Interviewer: What surface of the target does the binder cover?

Designer: The target is a DUF4333 domain-containing protein from Microbacteriaceae. The binder, a nanobody, covers the end of a helix, the neighbouring strands and several loops, where aliphatic side chains and tyrosines lie among aspartates. All structures and outcomes here are computed predictions, not experimental findings.

Interviewer: The target sequence is: MQQRTTTTLATLTATIALAVTLSGCTVTTSTSTASSSRTVTPEAFEQVVVDALADISDATPEVDCGEDDIAIEDGAEVHCDVNTAGYDVVYDSVSTISTDGGDEYHVDVEVADQPKG

The starting binder is: QVQLVESGGGLVQAGGSLRLSCAASRRIDDFYNMAWFRQAPGKEREFVAKILIPLGLKTYGDSVKGRFTISRDKGKNTVYLQMDSLKPEDTAVYYCAARTRGGSGLDPEGYDYWGQGTQVTVSS

Backbone model:
């Protein structure tokens, strides 16, 4: 669809974004586009922080890094709120990013020694 | 008032293991964290390990990282220190501590409550 048809569009196109899920047979052809932007969504970054904390925690952490995309720059520090379900306390954390400029990055997470506020 | 009671200390050969327990007289959920410190004769009290009680996050002193594991059982109001690959240098009195206030969790001065200590002796 998408362009799956030279159907004029209703130009319409775009509204989409979804194919991803299926699983899609998609794999497709794309062509694309190389963006040099090195950002990740806060949800993706949050998952990296959750995974790092799980190695040193016996609880399930919940992490909130805000709503803005996060630039992946070597040495950058990202603050995220950390809590555990069932407790009414929130901790600040600082994730320090390291990268050599490629597509991979690593984070070192340090959690404050006492709750915020 | 809070009482912390350590148990599990003793004599063990180098390379062996011990598990220390620290039972608290009230819910450990009331603390910011609990910790183990140790003191060898003639030395200052040294940080060994701590666990932030709400998050379950564990921090270790450099000399014990990889060999010791702190853990908690909230249902028993108890924190444990599993000590593996013990060395003669680990010989000390081990103290359990808890804090309910701000300050550093790595310094003894940040802790409100202390146990009486349990002796661990590692023979070569």
């Amino acid at each position: 669809m998408q362009q799956r048809t030279t159907t004029t569009l209703a130009t319409l196109t775009a509204t989409i974004a979804l194919a991803v899920t299926l699983s899609g047979c998609t794999v497709t052809t794309s062509t694309s586009t190389a963006s040099s932007s090195r950002t990740v969504t806060p949800e993706a970054f949050e998952q990296v922080v959750v995974d790092a904390l799980a190695d040193i925690s016996d609880a399930t952490p919940e992490v909130d890094c805000g709503e803005d995309d996060i630039a992946i720059e070597d040495g950058a520090e990202v603050h995220c709120d950390v809590n555990t379900a069932g407790y009414d306390v929130v901790y600040d954390s600082v994730s320090t990013i390291s990268t050599d400029g490629g597509d991979e990055y690593h984070v070192d997470v340090e959690v404050a020694d006492q709750p915020k506020g | 008032q809070v009482q912390l009671v350590e148990s599990g200390g003793g004599l063990v050969q180098a390379g062996g293991s011990l598990r220390l327990s620290c039972a608290a007289s009230r819910r450990i959920d009331d603390f910011y964290n609990m910790a183990w410190f140790r003191q060898a004769p003639g030395k200052e009290r040294e940080f060994v390990a701590k666990i932030l009680i709400p998050l379950g996050l564990k921090t270790y002193g450099d000399s014990v990282k990889g060999r010791f594991t702190i853990s908690r059982d909230k249902g028993k109001n108890t924190v444990y220190l599993q000590m593996d690959s013990l060395k003669p240098e680990d010989t000390a009195v081990y103290y359990c501590a808890a804090r309910t206030r701000g300050g550093s969790g790595l310094d003894p001065e940040g802790y409100d409550y202390w146990g009486q200590g349990t002796q661990v002796t590692v023979s070569s």

Each round is compared with the reference, the best design so far. Is the K58→E variant a stronger binder?

Designer: No, it is predicted to be weaker. Binder K58, in CDR2, makes a backbone-to-backbone hydrogen bond with target I56 and rests against target D58. With glutamate, no reliable pose emerges. Repulsion from that aspartate may contribute.

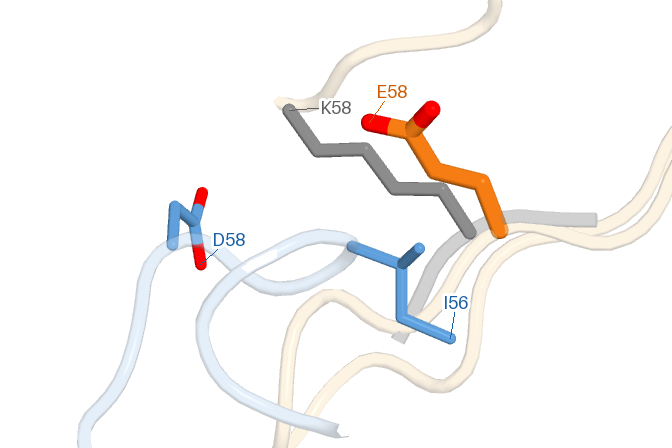
K58→E beside target I56 and D58, with the old side chain gray, the new one orange and target residues blue. Only one of the repeated predictions is pictured each time, with dashes for its possible hydrogen bonds; only those that persist from model to model count as bonds in the text.

Interviewer: How would you categorise K58→S: affinity-enhancing, reducing or neutral?

Designer: Affinity-reducing, by prediction. Again the binder has no dependable placement. Serine is uncharged, so repulsion cannot explain both results; losing lysine's long carbon chain beside target I56 and D58 may matter too.

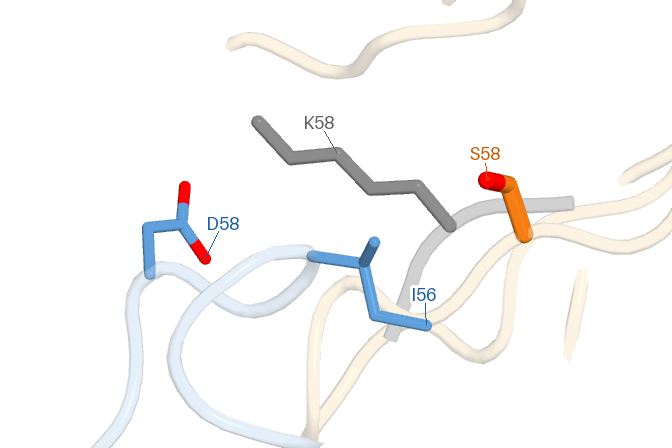
K58→S with target I56 and D58.

Interviewer: Your verdict on L55→T: tighter, looser or the same?

Designer: Looser, as modelled. Binder L55, in CDR2, nestles against target V82, N83 and Y91, while its backbone hydrogen-bonds to target S57. The variant's pose is uncertain, but threonine is probably too short and polar for this largely hydrophobic patch.

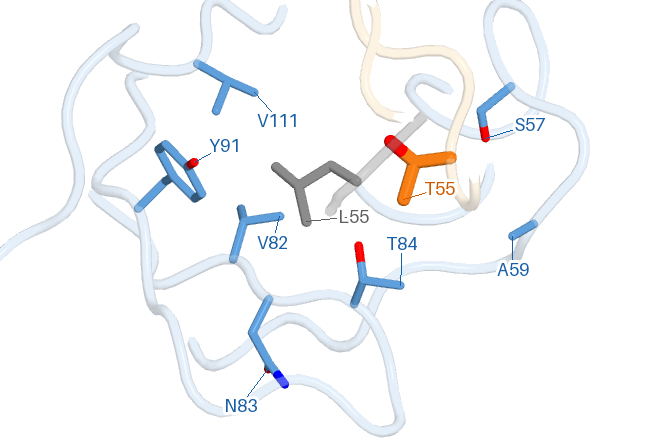
L55→T among target S57, V82, N83, Y91 and their neighbours.

Interviewer: Suppose G105→A is introduced. What happens to binding?

Designer: Little change is predicted. This CDR3 position trades a backbone hydrogen bond to target D113 for packing against it, and binder L52 also meets that aspartate. The loss and gains may cancel. The starting design remains the reference.

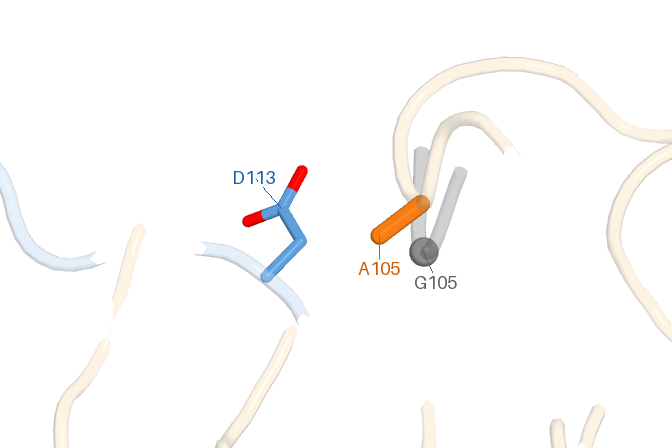
G105→A beside target D113.

Interviewer: Does K58→L make a stronger binder?

Designer: Yes, it is predicted to be stronger, and it becomes the reference. Leucine keeps the backbone bond to target I56 and leans on that isoleucine instead of target D58. This hydrophobic pairing plausibly offers what glutamate and serine cannot.

Other contacts shift too. The backbone of binder G56 gains a hydrogen bond to target S57, and that of binder G103 gains one to the backbone of target D113. Meanwhile, binder K50 loses its salt bridge to target D113, binder Y32 leaves target Q114, and binder L57 leaves target L53. The benefit may therefore reflect the whole rearrangement.

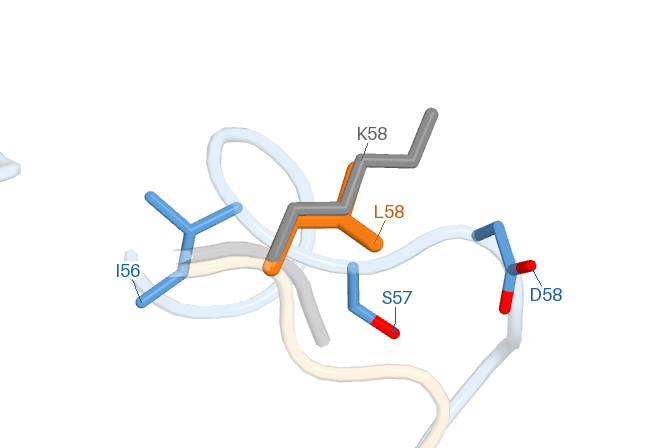
K58→L with target I56, S57 and D58, the old binder overlaid on the new pose.

Interviewer: Which category does G56→R fall into?

Designer: Strongly affinity-reducing in the prediction. Binder G56, in CDR2, hydrogen-bonds through its backbone to target S57 and D58. Arginine might seem a good partner for the aspartate, yet it yields no convincing pose. Such a close backbone approach probably leaves little room for a side chain.

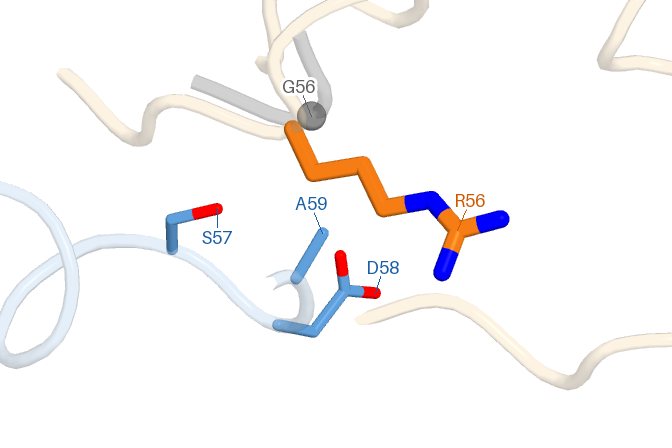
G56→R beside target S57, D58 and A59.

Interviewer: Is binding tighter, looser or the same with Y32→H?

Designer: Much tighter, as computed, and the replacement joins K58→L in the reference. In CDR1, the tyrosine lies against target P115. Histidine instead meets target Y91, both packing against it and forming a hydrogen bond. Its smaller ring, with nitrogens that can donate or accept such bonds, seems well suited to that tyrosine. Binder framework residue R72 stops packing against target D58.

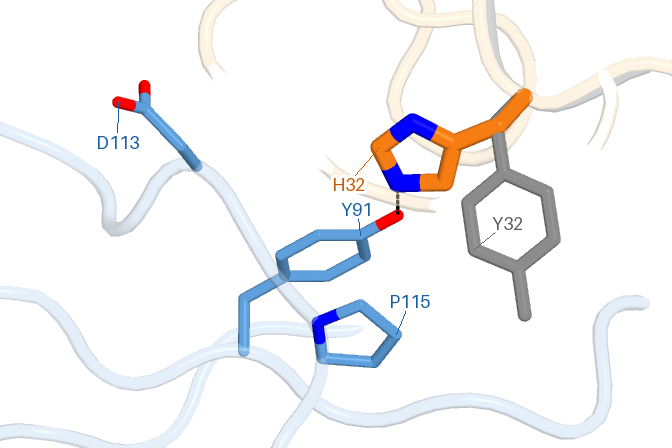
Y32→H with target Y91, D113 and P115, the old binder overlaid on the new pose.

Interviewer: What would happen with G103→H?

Designer: Binding is expected to weaken. Binder G103, in CDR3, pairs its backbone with that of target D113, whereas histidine loses this bond and only grazes target Q114. Binder K50 regains its salt bridge to target D113, apparently without making up the difference.

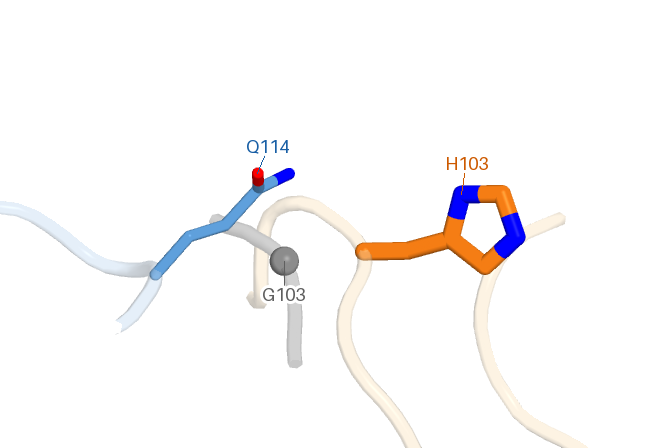
G103→H near target Q114, the old binder overlaid on the new pose.

Interviewer: Is the I53→W variant a stronger binder?

Designer: No, it is predicted to be far weaker. Binder I53, in CDR2, lightly touches target Y87, while tryptophan finds no consistent partner. Binder D29 also loses its hydrogen bond to target Y87, and binder P54 its contact with target V89. The bulky ring may disturb the surrounding loops.

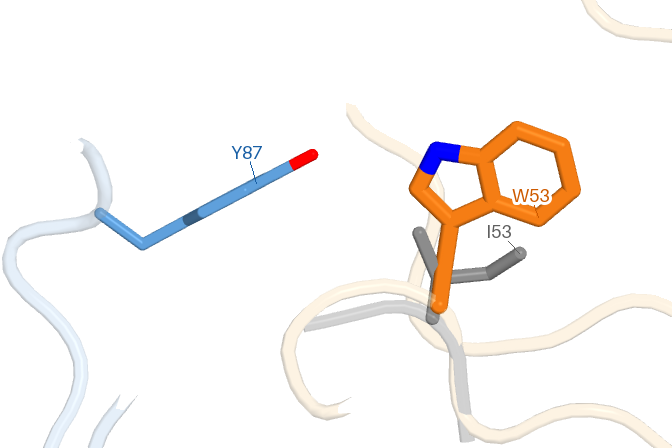
I53→W near target Y87.

Interviewer: Is S104→N affinity-enhancing, reducing or neutral?

Designer: Neutral in the prediction, so the reference keeps serine. Either residue at this CDR3 position only brushes target D113, and exchanging one small polar side chain for another appears to add nothing.

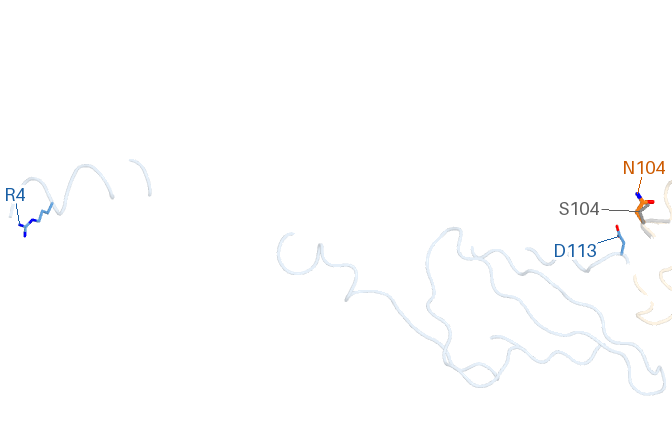
S104→N with target R4 and D113.

Interviewer: What is the verdict on G56→S?

Designer: Much looser, as modelled. Where glycine makes backbone bonds to target S57 and D58, serine leaves the binder without a trustworthy pose. Since both a small and a large side chain fare badly, I infer that this spot needs glycine's minimal size or the backbone angles it permits.

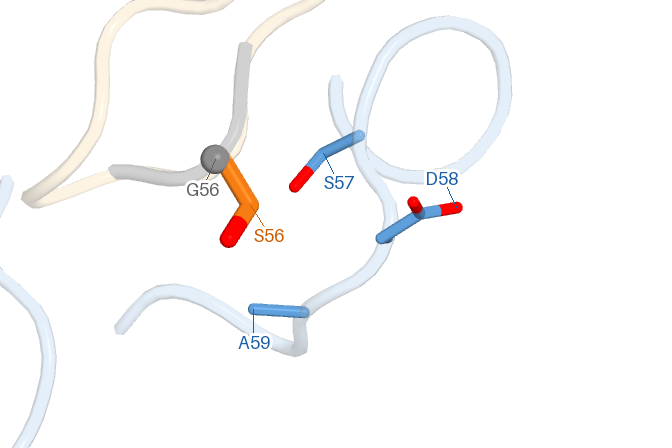
G56→S beside target S57, D58 and A59.

Interviewer: Suppose the binder carries L52→M. What follows?

Designer: Predicted binding improves, and this replacement enters the reference too. Leucine at this CDR2 position contacts target Y91; methionine keeps that contact and also reaches target D113. Its longer, flexible chain probably spans the two more easily. Binder framework residue K74 also picks up a hydrogen bond to target Y87.

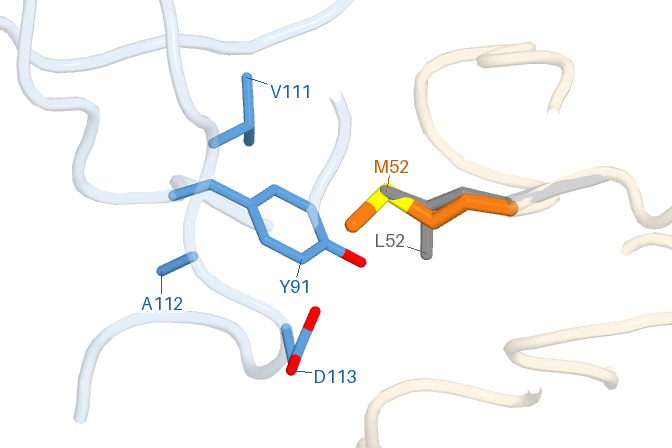
L52→M with target Y91, V111, A112 and D113.

Interviewer: Does L57→S give a stronger binder?

Designer: No, a far weaker one is predicted. Binder L57, in CDR2, sits against target I56, S57 and V111, bridging the helix end and a strand. The variant cannot be placed with confidence. Serine presumably lacks the nonpolar bulk to cover the isoleucine and valine.

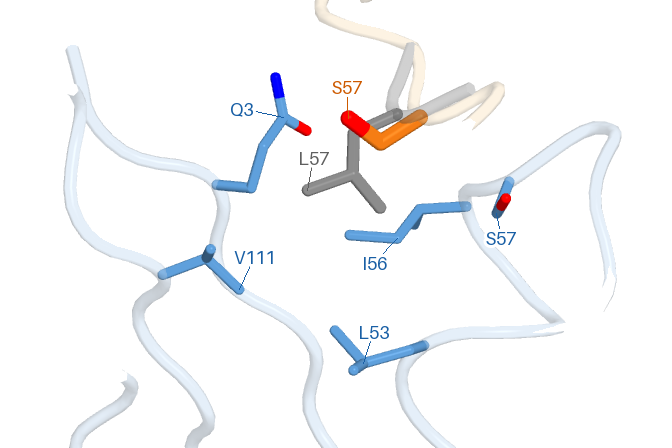
L57→S with target L53, I56, S57 and V111, the variant overlaid on the earlier pose.

Interviewer: How would you classify P54→T?

Designer: As strongly affinity-reducing, by prediction. Binder P54, in CDR2, touches target Y87, V89 and Y91, and its backbone hydrogen-bonds to target T84. Threonine retains everything except the valine contact. That alone hardly explains so large a drop; proline's ring may also hold the loop in shape.

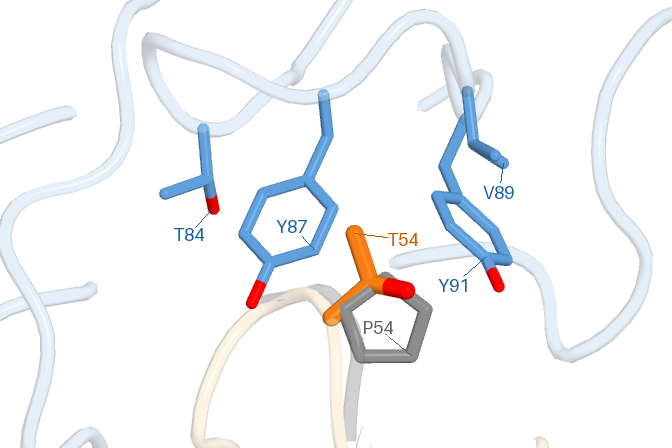
P54→T among target T84, Y87, V89 and Y91.

Interviewer: Tighter, looser or the same for G103→Y?

Designer: Much looser, as computed. Tyrosine lies against target D113 and Q114, but glycine's backbone bond to the aspartate disappears. Histidine loses the same bond, which suggests that the close backbone approach is worth more here than contact from an added ring.

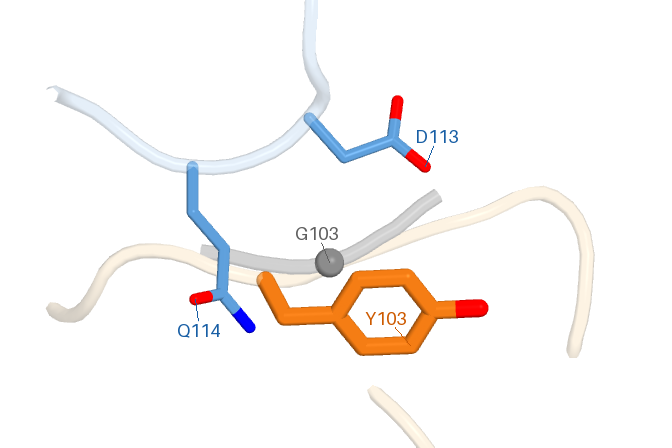
G103→Y beside target D113 and Q114.

Interviewer: If S104→G is introduced, what happens to binding?

Designer: It is expected to weaken, so serine stays. Both residues merely skim target D113, and the contacts do not explain the result. Possibly a third consecutive glycine makes CDR3 too flexible, which serine or asparagine would avoid.

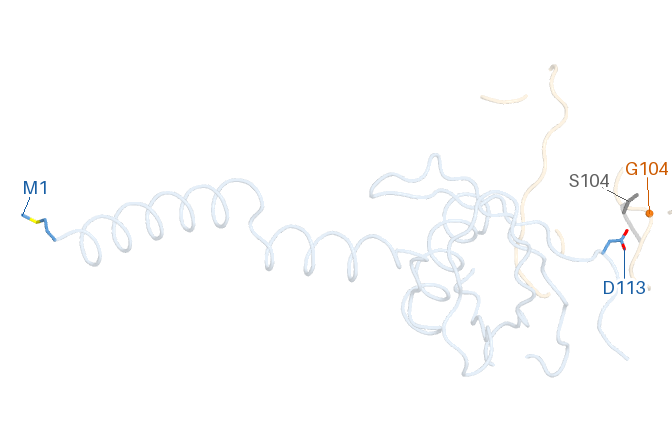
S104→G with target M1 and D113.

Interviewer: Which design comes out best overall?

Designer: The one carrying Y32→H, L52→M and K58→L. It is predicted to bind far better than the start, and its interface is modelled with confidence. Its sequence is: QVQLVESGGGLVQAGGSLRLSCAASRRIDDFHNMAWFRQAPGKEREFVAKIMIPLGLLTYGDSVKGRFTISRDKGKNTVYLQMDSLKPEDTAVYYCAARTRGGSGLDPEGYDYWGQGTQVTVSS

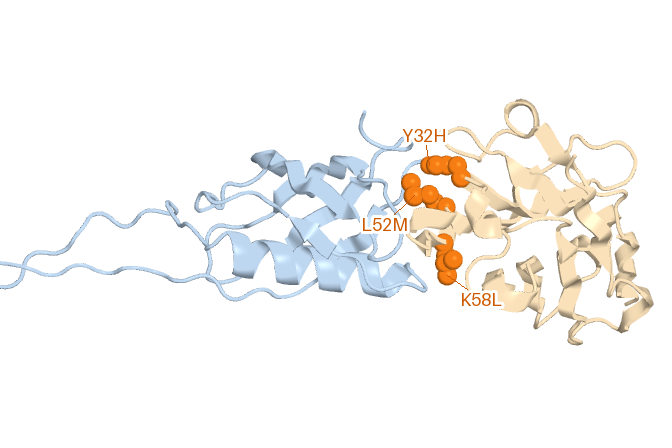
The whole final complex, with the target pale blue, the binder pale orange and side chains that differ from the start as orange spheres.

Interviewer: What does this target want from a binder?

Designer: The predictions favor an interface built around a largely hydrophobic CDR2. Binder P54 and L55 cover the target's V82, Y87, V89 and Y91 patch, while binder L57 covers target I56 and V111. At binder position 58, leucine is preferred to the charged or polar residues tried. Around target Y91, they favor a compact hydrogen-bonding ring at binder H32 and a flexible nonpolar chain at binder M52.

They also favor close backbone pairing, with binder G56 against target D58 and binder G103 against target D113. Binder D29 and K74 hydrogen-bond to target Y87, and binder R72 forms a salt bridge with target D58, though no round tests those three positions.

On the binder, the predictions argue against adding side chains at 56 or 103, putting small polar residues at 55, 57 or 58, giving up the proline at 54, or placing tryptophan at 53 or glycine at 104. They favor improving side-chain fit while preserving the loop shapes that let the two backbones meet.